The target is an SMI1/KNR4 family protein from Bacteroides.

Target sequence: MKSKQVLSVEQMKHLQEIGLELRNTSMLLWYKQMLGKIPISDWELSVWRESLFSEDHVYPAYTLQDILDKLPKRIETEDYEFELYIYYHENGVSVFYDDGDITQLAFFSKPTLLESAYEMLCWCIENGYVKVGKEE

The binder is a 117-residue nanobody, starting from: QVQLQESGGGLVQPGGSLRLSCAASGSPDDFFQDGWYRQAPGKQREPVAISNGFFIIRYAEPVKGRFTISRDNAQNKVYLQMNSLKPEDTAVYYCWLRAGSSHEDSWGQGTQVTVSS

The predicted pose of the binder on its target:
Amino acid sequence: MKSKQVLSVEQMKHLQEIGLELRNTSMLLWYKQMLGKIPISDWELSVWRESLFSEDHVYPAYTLQDILDKLPKRIETEDYEFELYIYYHENGVSVFYDDGDITQLAFFSKPTLLESAYEMLCWCIENGYVKVGKEE
Amino acid sequence: QVQLQESGGGLVQPGGSLRLSCAASGSPDDFFQDGWYRQAPGKQREPVAISNGFFIIRYAEPVKGRFTISRDNAQNKVYLQMNSLKPEDTAVYYCWLRAGSSHEDSWGQGTQVTVSS
Repeated sequence: MKSKQVLSVEQMKHLQEIGLELRNTSMLLWYKQMLGKIPISDWELSVWRESLFSEDHVYPAYTLQDILDKLPKRIETEDYEFELYIYYHENGVSVFYDDGDITQLAFFSKPTLLESAYEMLCWCIENGYVKVGKEE
Repeated sequence: QVQLQESGGGLVQPGGSLRLSCAASGSPDDFFQDGWYRQAPGKQREPVAISNGFFIIRYAEPVKGRFTISRDNAQNKVYLQMNSLKPEDTAVYYCWLRAGSSHEDSWGQGTQVTVSS
């Protein structure tokens, strides 16, 4: 089941794999029914709180705002200053860094803002524009 | 996955016009950027005209008002209409495409444009 509210468990696991620390997310996913450690129901969405269930039942979940809070609003390189832009168009939503002129650092366009922001966050982590793991 | 081929370059006198064409083969994503870069002798490759799915179009300052990018979606071609050409426009012109889903760039082999008396 795909949420409009939060990233999938698979997307959150990928963010963890590339180094993002996933404590203190604004929301959680949890499964209503388990067979041992295997979920046998759909998940439910909850705000962050101490869980009464085992950690196998509860997963951190990024909202769109959680992603946007991690994305730098500006990226400065040797020659250019880039700002983050969000552009809605008929075929989806673009998220990109450009200098307000013709120079562009990065560009993603997906059907939804949540998807485009996710791809940009992954790209920023992989390219060193979002600090992960080492800074704590 | 996407292959690009430019055509329409050549020798032209100052003040003349050329129309560059870029044919794409393969299956681009549902949404992508495309456009044109150029590289003059002894200089770095620079952007000339960039389109974000033709909702946002940007031109390099030296070509504004003289160059126009356009697209034929049915034929999967992008064009660069170059008017009022100057010797400073002499360069190899490259077609470029960036897939919106993967951030992957594709480049053509280039076409020479020479503006000389």

The site consists mostly of strands, carrying target residues Y87, H89, F96, D98 and F107, beside a loop containing I102 and Q104. Numbering is sequential along each chain, without an antibody scheme. All structures and binding effects here are computed predictions, not laboratory measurements. Each candidate is made from the best design so far, called the reference.

## Candidate 1

Given F to K at position 31 and S to M at position 101, the candidate is expected to fall short of the reference in binding. Binder F31, in CDR1, originally rests against target H89, F107 and S109, while S101 in CDR3 only grazes the surface. The candidate cannot be placed reliably, so lost aromatic packing is only a possible cause.

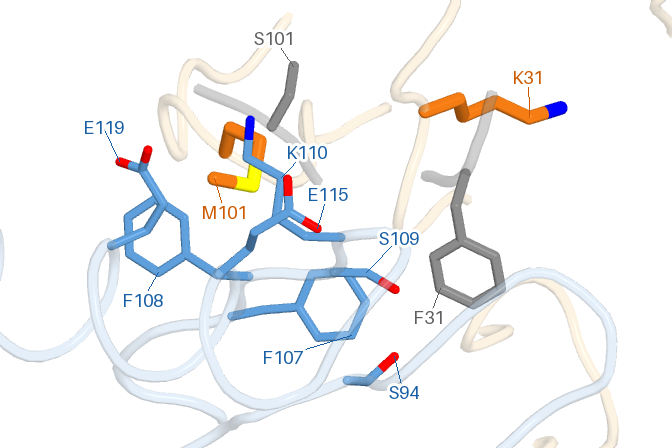
Mutations at positions 31 and 101, overlaid on the reference pose near target F107, S109 and K110, with old side chains gray, new ones orange and target residues blue. Here and below, any dashes link polar atoms that lie close in one sampled model; the description keeps to bonds found in a majority of the models.

## Candidate 2

If the binder is mutated from G to V at position 100, it is predicted to bind less strongly. This CDR3 glycine shares a backbone-to-backbone hydrogen bond with target S109. A branched side chain may hinder that close approach, though no dependable structure shows it.

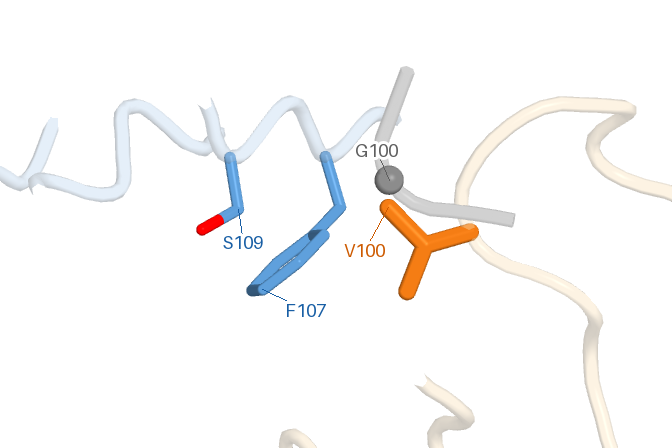
G to V at position 100, near target F107 and S109.

## Candidate 3

The binder bearing R to Q at position 58 is predicted to stick less well than the reference. In CDR2, R58 forms a salt bridge with target D98 and hydrogen bonds to the backbone of target G100 and D101. Shorter, neutral glutamine cannot form the salt bridge, a plausible cause, although its placement is uncertain.

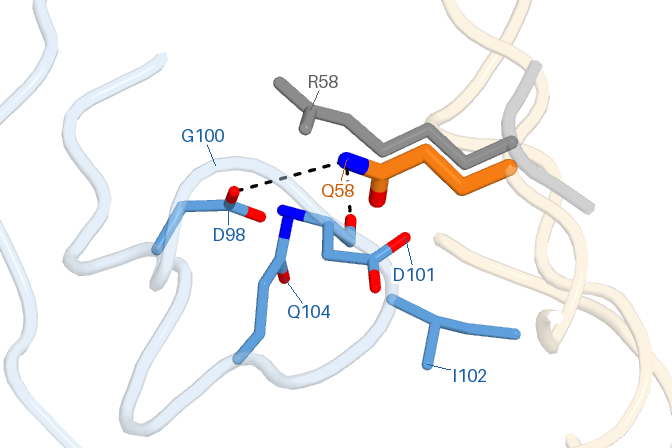
R to Q at position 58, near target D98, G100 and D101.

## Candidate 4

Next to the reference, the candidate with F to H at position 55, S to L at 102 and H to M at 103 has worse predicted binding. Originally, binder F55 meets target Y87 and H89, S102 brushes target F108, and H103 hydrogen bonds to the target's F107 backbone. Methionine would likely forfeit that bond, but the model gives no trustworthy arrangement to check.

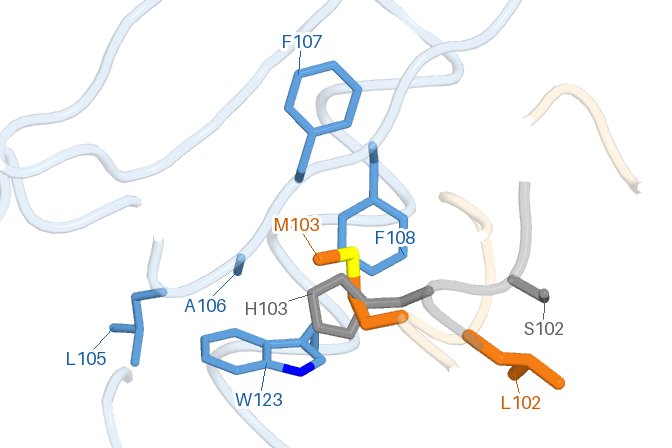
Mutations at positions 102 and 103, near target F107, F108 and W123.

## Candidate 5

Given Q to N at position 33 and N to Y at position 52, the candidate is expected to surpass the reference in binding. Binder N33 preserves the hydrogen bond to target Q104 and the packing against F107. Where N52 met only target F107, Y52 also reaches F96, D98 and Q104, hydrogen bonding to the last two. Binder R98 gains a bond to Q104 as well. Tyrosine's ring and hydroxyl seem suited to this mixed aromatic and polar patch, though neither mutation is tested alone. Both carry forward.

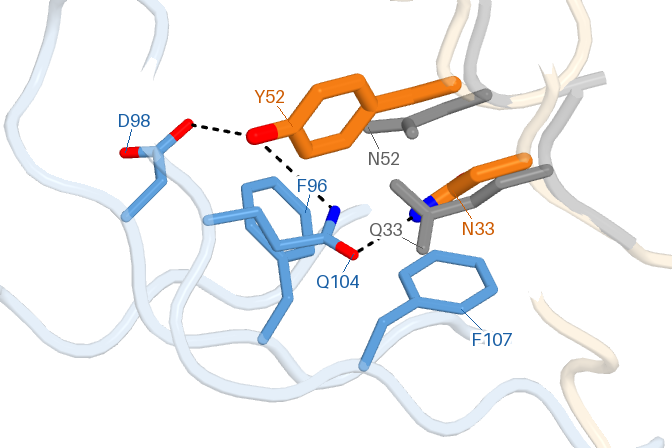
Mutations at positions 33 and 52, near target F96, D98, Q104 and F107.

## Candidate 6

If H is changed to N at position 103, the binder is predicted to bind more strongly. Asparagine keeps the hydrogen bond to the target's F107 backbone and the packing against A106 and F108, but no longer leans on F107 or W123. Binder R98 adds a bond to the target's Q104 backbone. A compact polar group may let CDR3 settle better along this strand. The mutation is kept.

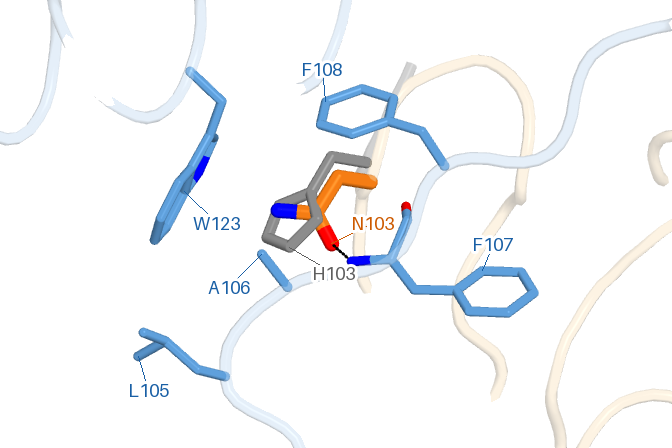
H to N at position 103, near target A106, F107, F108 and W123.

## Candidate 7

The binder bearing R to F at position 98 and S to Y at position 101 is predicted to stick far worse than the reference. Binder R98 bonds to both the side chain and backbone of target Q104, and S101 has a backbone hydrogen bond with target K110. Phenylalanine cannot replace arginine's donors, which may explain the drop, but no convincing complex emerges.

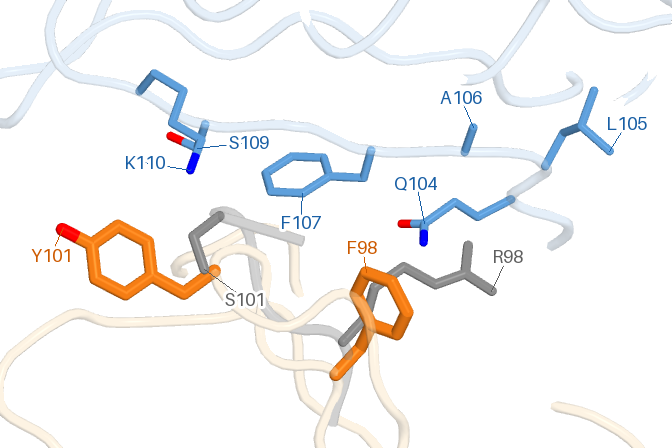
Mutations at positions 98 and 101, near target Q104 and K110.

## Candidate 8

Next to the reference, the candidate with F to N at position 31 and N to I at position 103 has far worse computed binding. Binder N31 retains target S109 but loses H89 and F107. I103 lies against target F108 and W123, without the hydrogen bond to the F107 backbone. Binder R98 and S101 also lose bonds. Both swaps plausibly hurt, removing a packing surface and a hydrogen bond donor.

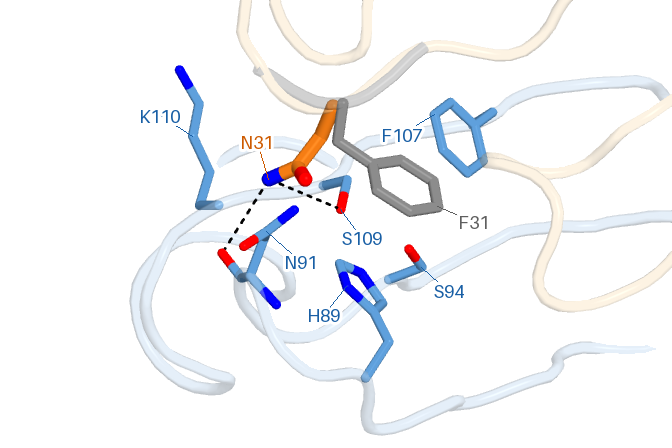
F to N at position 31, near target H89, F107 and S109.

## Candidate 9

Given Y to F at position 52 and N to S at position 103, binding is expected to fall short of the reference. Without the hydroxyl, binder F52 loses the hydrogen bond to target D98 and the packing against F96 and D98. S103 still bonds to the target's F107 backbone but no longer reaches A106. Either loss could matter.

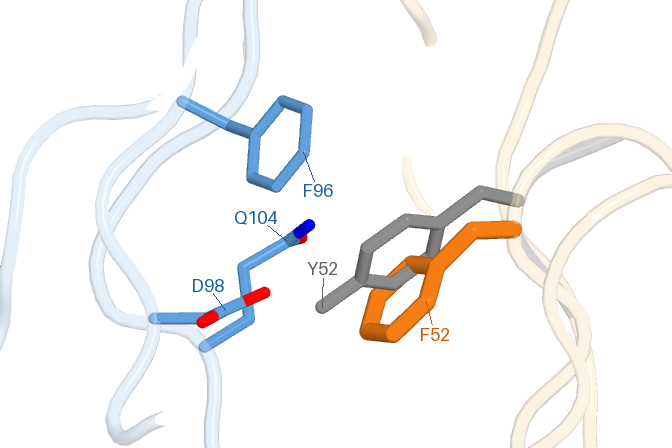
Y to F at position 52, near target F96, D98 and Q104.

## Candidate 10

If the binder takes F to I at position 31, G to P at 53 and I to L at 56, it is predicted to bind about as strongly. Binder I31 keeps phenylalanine's partners and adds target N91. P53 skims target F107, while L56 loses a faint contact with target F96. Binder Y52 and F55 also lose contacts, perhaps offsetting any gain. The reference stands.

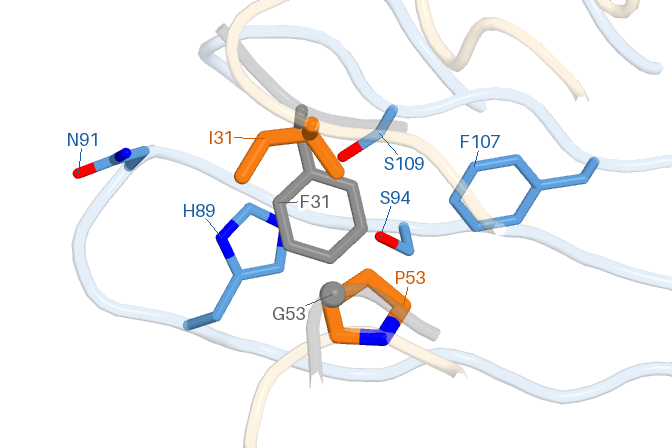
Mutations at positions 31 and 53, near target H89, N91 and F107.

## Candidate 11

The binder bearing only F to I at position 31 is predicted to stick about as well as the reference. Isoleucine again covers target H89, F107 and S109 and adds N91, suggesting that hydrophobic bulk matters here more than aromaticity. F31 stays.

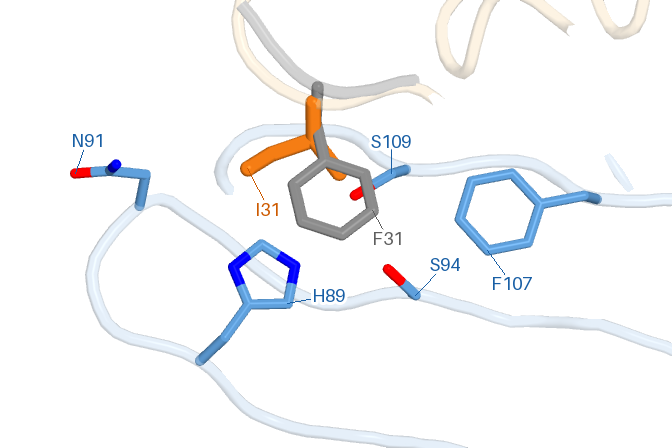
F to I at position 31, near target H89, N91, F107 and S109.

## Candidate 12

Next to the reference, the candidate with G to P at position 53, F to G at 54 and I to L at 56 has better predicted binding. These CDR2 positions previously made little contact. Now P53 sits against target H89 and F107, L56 meets target Y87 and F96, and G54 just reaches H89. Binder F31 spreads onto target G92, K110 and P111, although Y52, F55 and R58 give up some contact.

Candidate 10 also had P53 and L56, without this packing. Glycine may give the loop the flexibility to seat them, but the candidates differ at position 31 too. All three mutations carry forward.

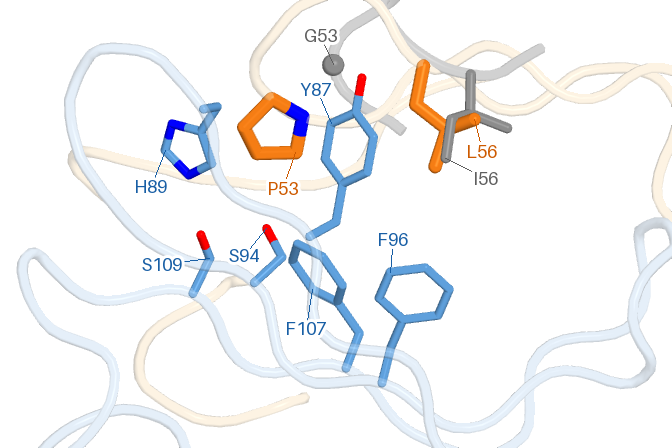
Mutations at positions 53 and 56, near target Y87, H89, F96 and F107.

## Candidate 13

Given N to I at position 33, R to F at 98 and A to I at 99, the candidate is expected to trail the reference in binding. Binder I33 still meets target F107, but F98 and I99 make no lasting contact. Hydrogen bonds to target Q104 vanish from binder positions 33, 52 and 98. That loss probably outweighs a new salt bridge between binder D30 and target K110.

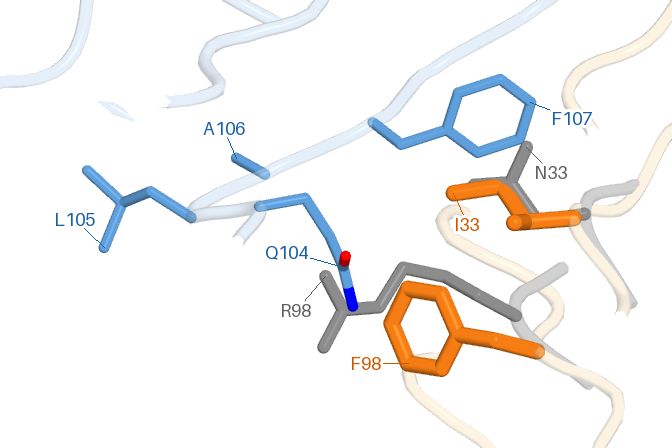
Mutations at positions 33 and 98, near target Q104 and F107.

## Candidate 14

If the binder takes N to L at position 33, Y to I at 52 and N to K at 103, it is predicted to bind far less strongly. The original residues hydrogen bond to target Q104, D98 and the F107 backbone. Leucine and isoleucine side chains cannot do so, and lysine may be too long. With the binding geometry unresolved, this remains inference.

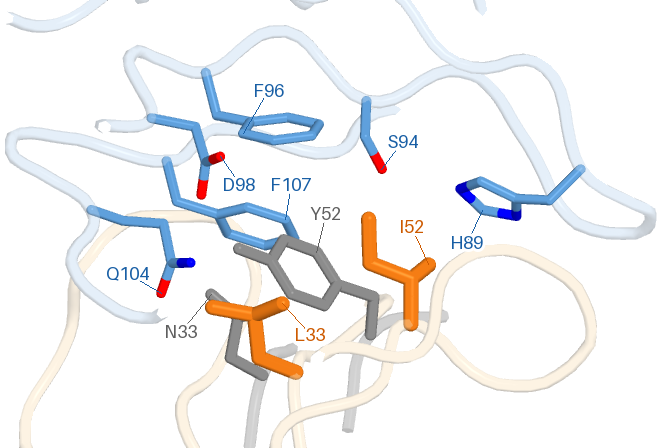
Mutations at positions 33 and 52, near target D98, Q104 and F107.

## Candidate 15

The binder bearing Y to W at position 52 is predicted to stick less well than the reference. Tryptophan keeps target F96 and F107 and adds Y87 and S94, but drops the hydrogen bonds to D98 and Q104. Binder L56 also leaves F96. Extra ring area apparently cannot replace tyrosine's hydroxyl.

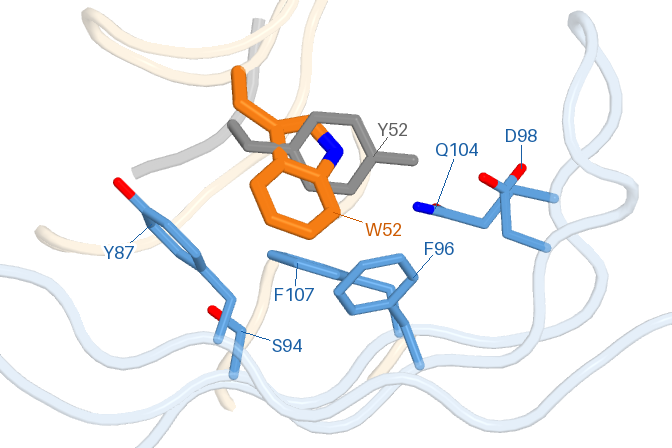
Y to W at position 52, near target Y87, F96, D98 and Q104.

## Candidate 16

Next to the reference, the candidate with R to Y at position 98 has far worse modelled binding. Tyrosine stays against target F107 but loses arginine's bonds to Q104. Binder N103 also loses its bond to the F107 backbone, suggesting that R98 helps hold CDR3 in place.

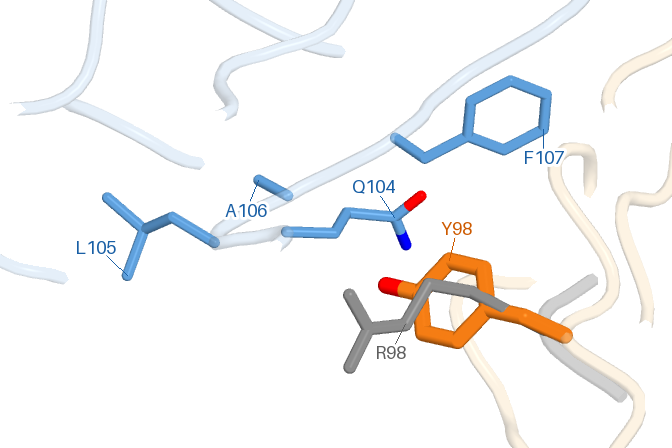
R to Y at position 98, near target Q104 and F107.

## Final design

Candidate 12 is the overall best, with a confidently modelled interface and far better predicted binding than the start. Its new residues are N33, Y52, P53, G54, L56 and N103.

Final sequence: QVQLQESGGGLVQPGGSLRLSCAASGSPDDFFNDGWYRQAPGKQREPVAISYPGFLIRYAEPVKGRFTISRDNAQNKVYLQMNSLKPEDTAVYYCWLRAGSSNEDSWGQGTQVTVSS

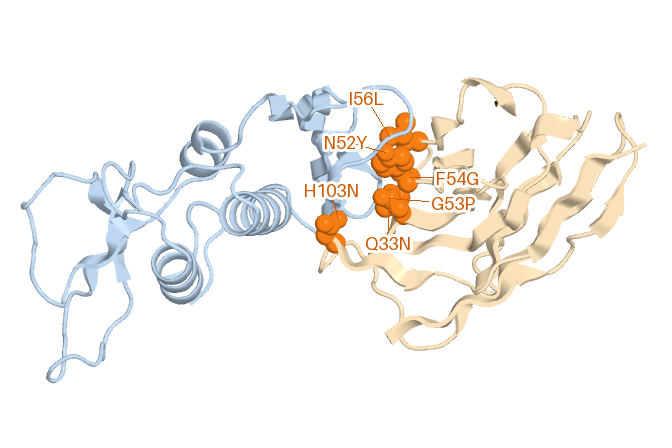
The final complex, with the target pale blue, the binder pale orange and mutated side chains as orange spheres.

The predictions favor hydrophobic packing around target Y87, H89, F96 and F107. Binder position 31 accepts phenylalanine or isoleucine, and P53, G54 and L56 are favored as a set.

They also favor specific polar partners: binder R98 and N33 for target Q104, Y52 for target D98 and Q104, and positively charged R58 for target D98. Along the target backbone, they prefer glycine at binder position 100 and a compact amide at 103. The changes to avoid are added bulk at 100, polar replacements at 31 (tested only in combination), and trading these hydrogen bonds for more hydrophobic surface.